Scientist: The target is a DUF305 domain-containing protein from Pseudomonas.

Target sequence: MIKKFLACTSLGTVLLAGLAPLSFAANNDAHSAYTGKNSQNKAASSAMSGAASDEYEKAMQKMNQGMMKGMTSDPSESWARMMVEHHQGAIDMSQIVLKNTDDPTIKQMAEKTIKDQTADVAKLKAWLSKH

Starting binder: DDDEEEKERIFKSAFEEFMEENPDIEDPEEIYDFAMDIFRENAPEFSGEVLIEFASILIINLQ

Co-folded model of the target and the binder:
Amino acid sequence: MIKKFLACTSLGTVLLAGLAPLSFAANNDAHSAYTGKNSQNKAASSAMSGAASDEYEKAMQKMNQGMMKGMTSDPSESWARMMVEHHQGAIDMSQIVLKNTDDPTIKQMAEKTIKDQTADVAKLKAWLSKH
Amino acid sequence: DDDEEEKERIFKSAFEEFMEENPDIEDPEEIYDFAMDIFRENAPEFSGEVLIEFASILIINLQ
């Protein structure tokens, strides 16, 4: 029985995805500073405080923490557990870029990354459940 | 909100029916593609990235 399917369905009510632009807007201190626009000096401060860069940093942090926690004394299990977290991080970052890009090449590459690494995570988890 | 809950039910029901009719499909890439087709057919109003997120979560949690 897929209990997580029901939970994923609730989470996947897409309220969060529909609110993603709102989350960007909620990162608003940078936006206020941007309104100040003395900007000659930089888009750099906007880039540092942009919602996409915050989401990338969180995805990387989650990935690194998960990979560190995944290590065991068995090399094969360690690799599989670390790759689940590594691939989830790539999936997460690819979903972030899909919400933030108009470039059709980047979009296609991110969509393929999500599909391929989703399948690999499923295979890794299947191996882990038997070992 | 009520519409979203009904769509979630429809997605779950359609996907479960597909898996029951296709018990020999074990390749997660194939299952992902079918999940995307089911979602596009049943919720064309959702953006592509939302459907991709649904499919990824679903496939990652098959086990």

All structures and binding effects here are computed rather than measured, and may be mistaken.

What happens with the binder edits Glu8Ser, Glu49Val, Phe54Trp and Asn61Lys?

Colleague: Predicted binding is greatly reduced. In the baseline, our best design so far, Glu8 in helix 1 and Phe54 in helix 3 rest against target Thr13, while Glu49 meets target Leu98. Shortening two of these side chains and enlarging the other may spoil the fit, but the candidate cannot be placed reliably, so its contacts are unknown.

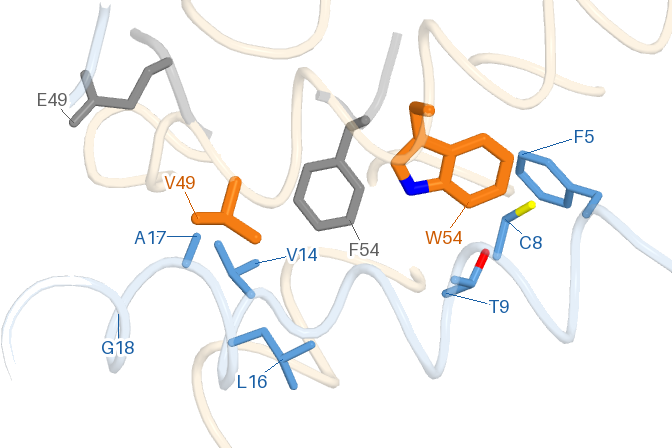
Glu49Val and Phe54Trp are overlaid on the baseline pose near target Phe5, Thr9 and Val14, with old side chains gray, new ones orange and target residues blue. These views use one predicted model apiece and draw its polar contacts as dashes; only those that persist from model to model count as bonds in the text.

Scientist: What about Asp27Glu, Tyr32Arg, Ile57Asn and Asn61Gly?

Colleague: That candidate ranks far lower. Binder Tyr32, in helix 2, lies against target Lys115 and Thr118. Arginine could repel that lysine, and glycine could loosen helix 3, though no dependable arrangement emerges to check either idea.

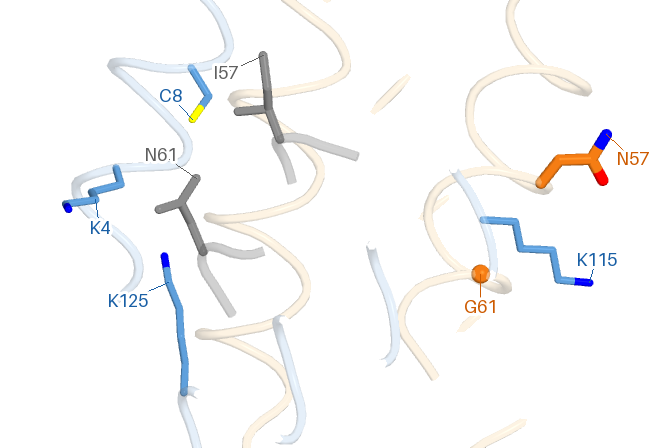
Asn61Gly and Ile57Asn are overlaid on the baseline pose with target Lys4, Cys8, Lys115 and Lys125.

Scientist: And Lys12Trp, Asp33Gln, Ser56Trp and Asn61Lys?

Colleague: They are predicted to destabilize the complex severely. Binder Asp33 forms a salt bridge with target Lys115, and binder Ser56 hydrogen-bonds to target Thr118. The new contacts are uncertain, but glutamine lacks the charge, and tryptophan may be too large for the serine's space.

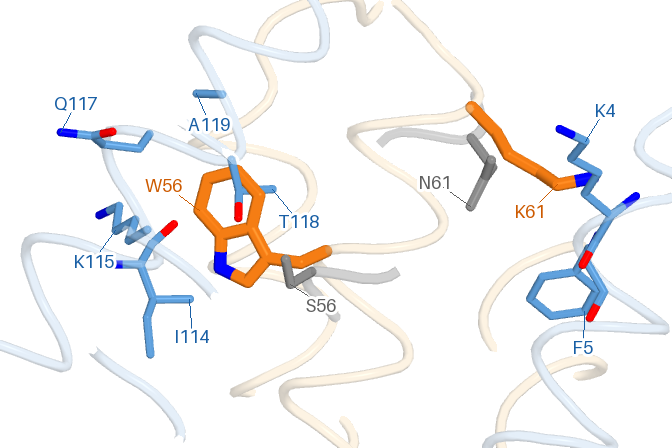
Ser56Trp and Asn61Lys are overlaid on the baseline pose near target Ile114, Lys115 and Thr118.

Scientist: How do Glu29Phe, Glu49Leu, Val50Ile and Phe54Tyr fare?

Colleague: The modelled interface deteriorates sharply. Binder Glu29, in helix 2, touches target Ala119 and sits near the like charge of target Asp116. Phenylalanine would remove that repulsion, yet this combination has no clear placement, and the contacts do not explain why.

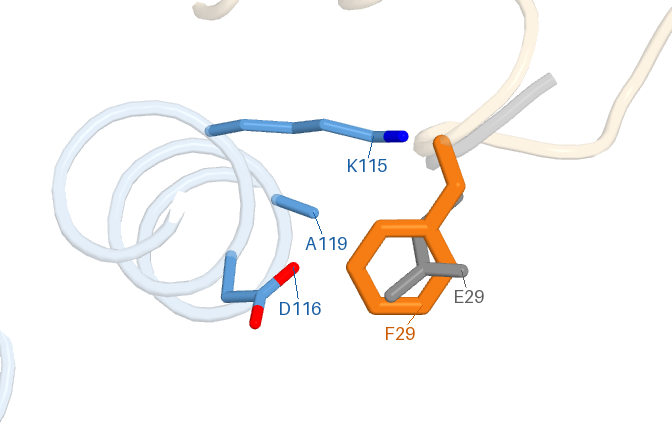
Glu29Phe is shown with target Lys115, Asp116 and Ala119.

Scientist: What do Asp1Ile, Asp27Gln, Asn61Asp and Leu62Tyr do?

Colleague: They are predicted to weaken binding greatly. Binder Asp27, in a loop, only grazes target Lys123, and Asn61 brushes target Ile2 and Lys125. The other two have no lasting contacts. With the candidate's position unresolved, the cause is unclear.

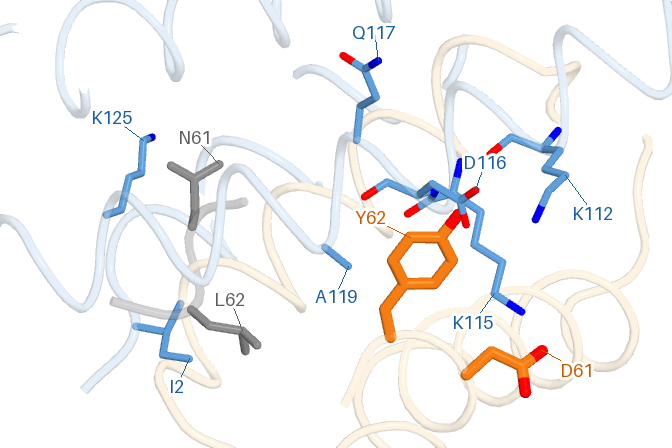
Asn61Asp and Leu62Tyr are overlaid on the baseline pose with target Ile2, Lys115 and Lys125.

Scientist: What about Lys12Arg, Phe15Leu and Leu62Phe?

Colleague: Predicted binding is essentially unchanged, so the starting design remains the baseline. Binder Lys12, in helix 1, skims target Phe5 and Leu6, whereas none of the new side chains engages the target consistently. The binder shifts, bringing its Glu17 against target Met1 without evident benefit.

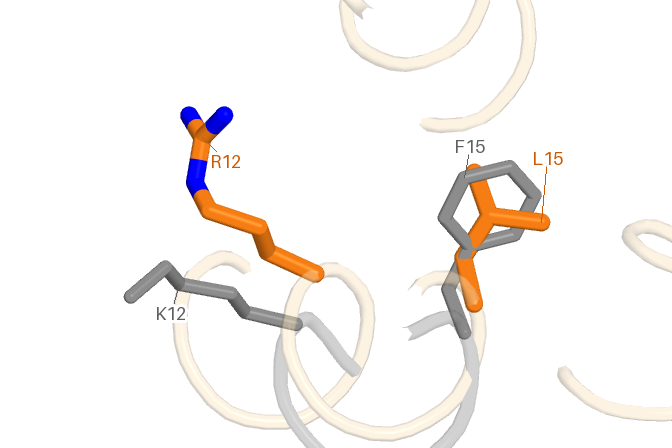
Lys12Arg and Phe15Leu are shown with the old binder overlaid on the new pose.

Scientist: And Ile25Leu, Glu29Lys, Ile38Tyr and Ile57Lys?

Colleague: The modelled interface improves greatly, and all four edits enter the baseline. Where glutamate faced a like charge, binder Lys29 forms a salt bridge with target Asp116 and lies against target Lys115 and Ala119. The binder also shifts, and its Asn61 gains a hydrogen bond to target Lys125. The other edited positions have no persistent target contact before or after. Turning repulsion into attraction is the likeliest explanation, although Glu29Lys is not tested alone.

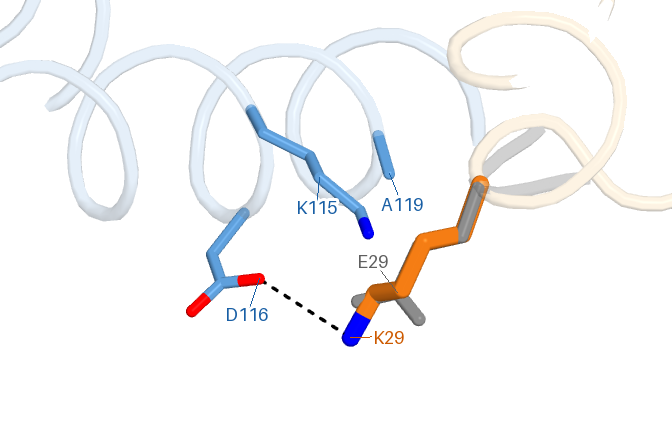
Glu29Lys is shown with target Lys115, Asp116 and Ala119.

Scientist: From there, what do Lys29Glu, Tyr38Ile and Lys57Tyr do?

Colleague: The candidate ranks far lower. It has no trustworthy placement, but glutamate would give up the salt bridge and again face target Asp116 with a negative charge. That fits the charge explanation, though the other two edits could matter through the binder's fold.

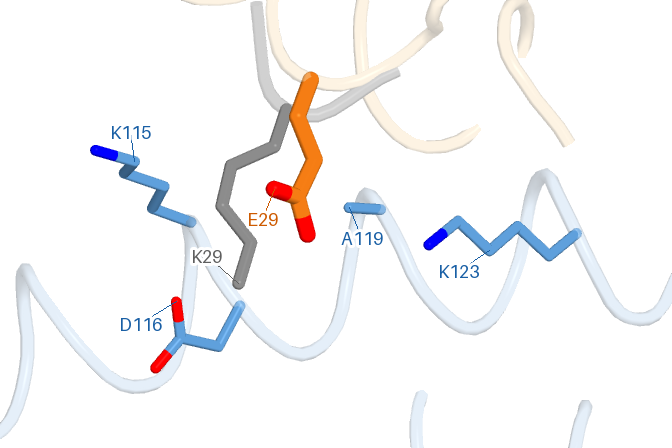
Lys29Glu is overlaid on the baseline pose near target Lys115, Asp116 and Ala119.

Scientist: How about Tyr32Glu, Glu53Ala and Ile60Tyr?

Colleague: Predicted binding is sharply reduced. Binder Ile60, in helix 3, nestles among target Thr118, Val121 and Lys125, where tyrosine may be too bulky. Tyr32Glu also removes the ring lying against target Lys115. Both explanations are tentative because the new geometry is unresolved.

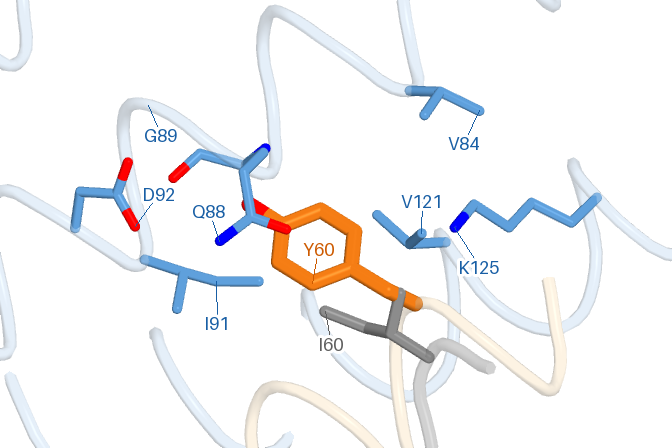
Ile60Tyr is overlaid on the baseline pose near target Gln88, Ile91, Val121 and Lys125.

Scientist: What follows from Asp27Ser, Lys29Arg, Asp33Pro and Gln63Met?

Colleague: These are predicted to destabilize the complex greatly, leaving its arrangement uncertain. Arginine keeps the positive charge, but proline removes the salt bridge to target Lys115 and may distort helix 2. The binder's terminal Gln63 contacts with target Lys125 and Ala126 could suffer too.

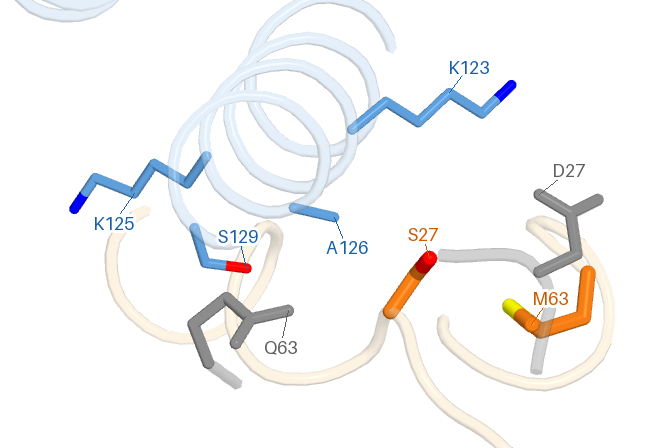
Gln63Met and Asp27Ser are overlaid on the baseline pose near target Lys123, Lys125 and Ala126.

Scientist: And Ser56Gln, Asn61Tyr and Gln63His?

Colleague: The modelled interface deteriorates severely. The baseline hydrogen-bonds to target Thr118 through Ser56 and to target Lys125 through Asn61. Such bonds depend on distance and angle, so larger polar replacements may miss them, although no reliable structure shows this.

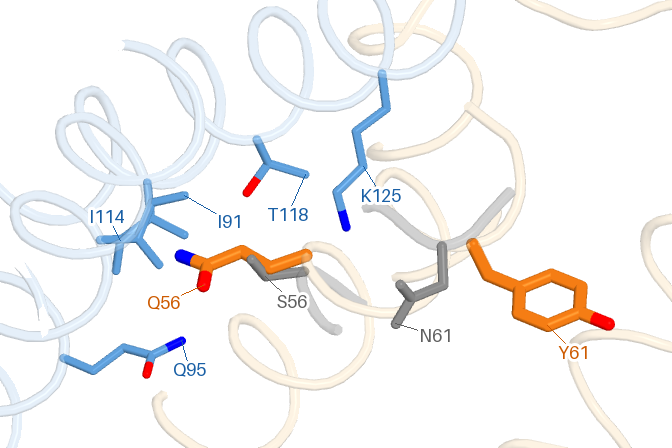
Ser56Gln and Asn61Tyr are overlaid on the baseline pose near target Ile114, Thr118 and Lys125.

Scientist: What about Asp27Gln, Lys29Ile, Ile52Phe and Gln63Ile?

Colleague: They are predicted to weaken binding greatly. Binder Ile29 still touches target Lys115 and Ala119 but cannot form the salt bridge, and Ile63 keeps target Lys125 while losing Ala126. In helix 3, Phe52 retains isoleucine's contacts with target Glu111 and Ile114, adding Leu98 and a backbone hydrogen bond to target Gln95. The shifted binder also sets its Glu49 against target Lys99. These gains apparently fail to offset the losses.

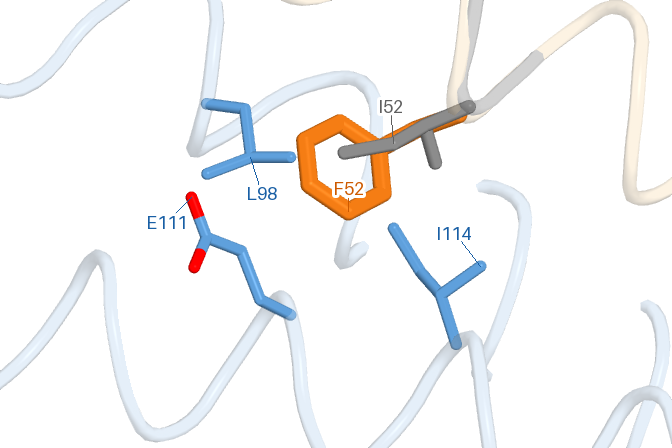
Ile52Phe is shown with target Leu98, Glu111 and Ile114.

Scientist: How do Glu45Gln, Glu53Phe and Leu58Phe fare?

Colleague: Predicted binding is improved, and this candidate becomes the baseline. The pose shifts, but binder position 53 only brushes target Gln95 before and after, while loop position 45 and helix 3 position 58 still lack stable target contacts. Removing two negative charges or altering internal packing might help, but the contacts do not explain the gain.

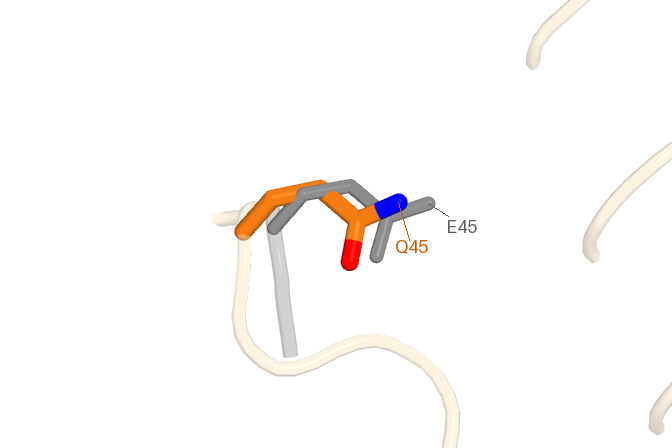
Glu45Gln is shown with no target residue close enough to draw.

Scientist: What do Lys29Arg, Asp33Trp and Phe53Lys do?

Colleague: That candidate ranks far lower. Its contacts cannot be assigned, but tryptophan cannot replace the salt bridge to target Lys115. Both candidates containing Arg29 also lose binder Asp33, so arginine itself may not be to blame.

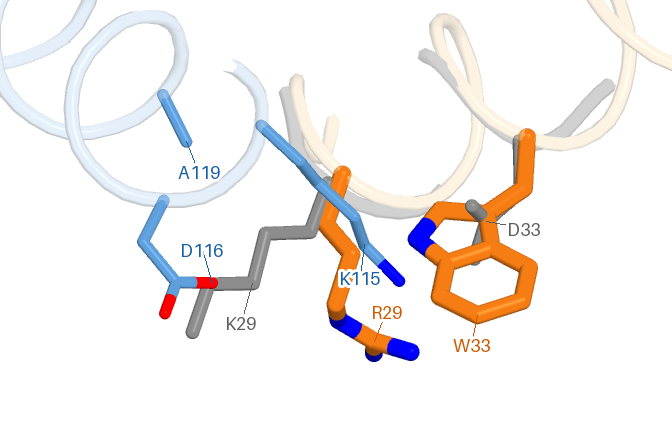
Lys29Arg and Asp33Trp are overlaid on the baseline pose near target Lys115, Asp116 and Ala119.

Scientist: And Pro28Ala, Glu49Ala and Ile52Leu?

Colleague: Predicted binding is greatly reduced, with no convincing placement. Binder Pro28, in helix 2, sits against target Ala119, Ala122 and Lys123. The baseline's Glu49 touches target Leu98 and now forms a salt bridge with target Lys107. Alanines would probably surrender much of this, and leucine's different branching may fit target Glu111 and Ile114 less well.

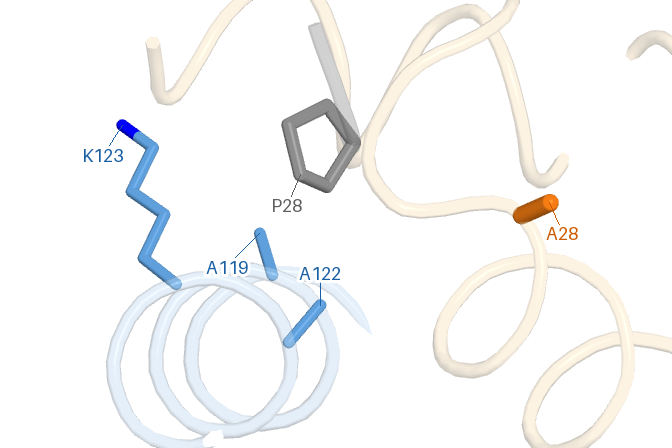
Pro28Ala is overlaid on the baseline pose near target Ala119, Ala122 and Lys123.

Scientist: What about Pro28Ala, Lys29His and Phe53Trp?

Colleague: The modelled interface deteriorates sharply. In the shifted pose, binder Ala28 reaches only target Ala119. Binder His29 touches target Lys115 and Ala119, but offers Asp116 a hydrogen bond in place of the salt bridge, consistent with histidine being mostly neutral. Binder Trp53 makes fuller contact with target Gln95, apparently without compensating.

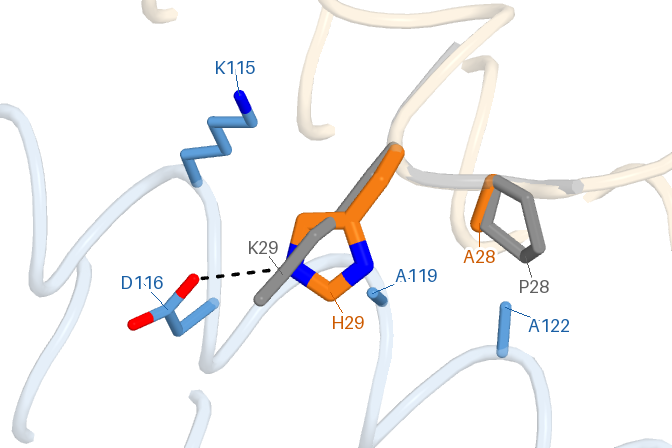
Lys29His and Pro28Ala are shown near target Lys115, Asp116, Ala119 and Ala122, with the old binder overlaid on the new pose.

Scientist: Which design is best overall?

Colleague: The one carrying Ile25Leu, Glu29Lys, Ile38Tyr, Glu45Gln, Glu53Phe, Ile57Lys and Leu58Phe, which ranks far higher than the start.

Final binder: DDDEEEKERIFKSAFEEFMEENPDLEDPKEIYDFAMDYFRENAPQFSGEVLIFFASKFIINLQ

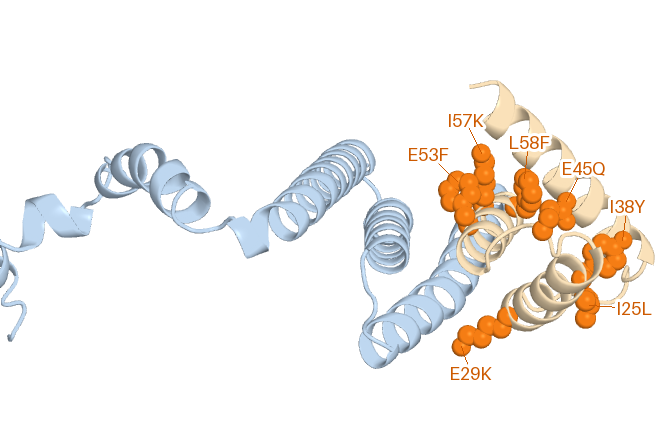
The final complex shows the target in pale blue and the binder in pale orange, with edited side chains as orange spheres.

Scientist: What does this target want from a binder?

Colleague: The predictions favor complementary charges: binder Lys29, Asp33 and Glu49 opposite target Asp116, Lys115 and Lys107, respectively. They also favor compact polar residues, binder Ser56 and Asn61, for hydrogen bonds to target Thr118 and Lys125.

For packing, the favored designs keep proline at 28, an aromatic ring at 32, and isoleucines at 52, 59 and 60 along target Ile114, Thr118 and Val121.

Because the edits come in groups, each preference is an inference. The predictions argue against an acidic or neutral residue at binder position 29, losing the acids at 33 and 49, trimming Pro28, or adding bulk at 56 and 60.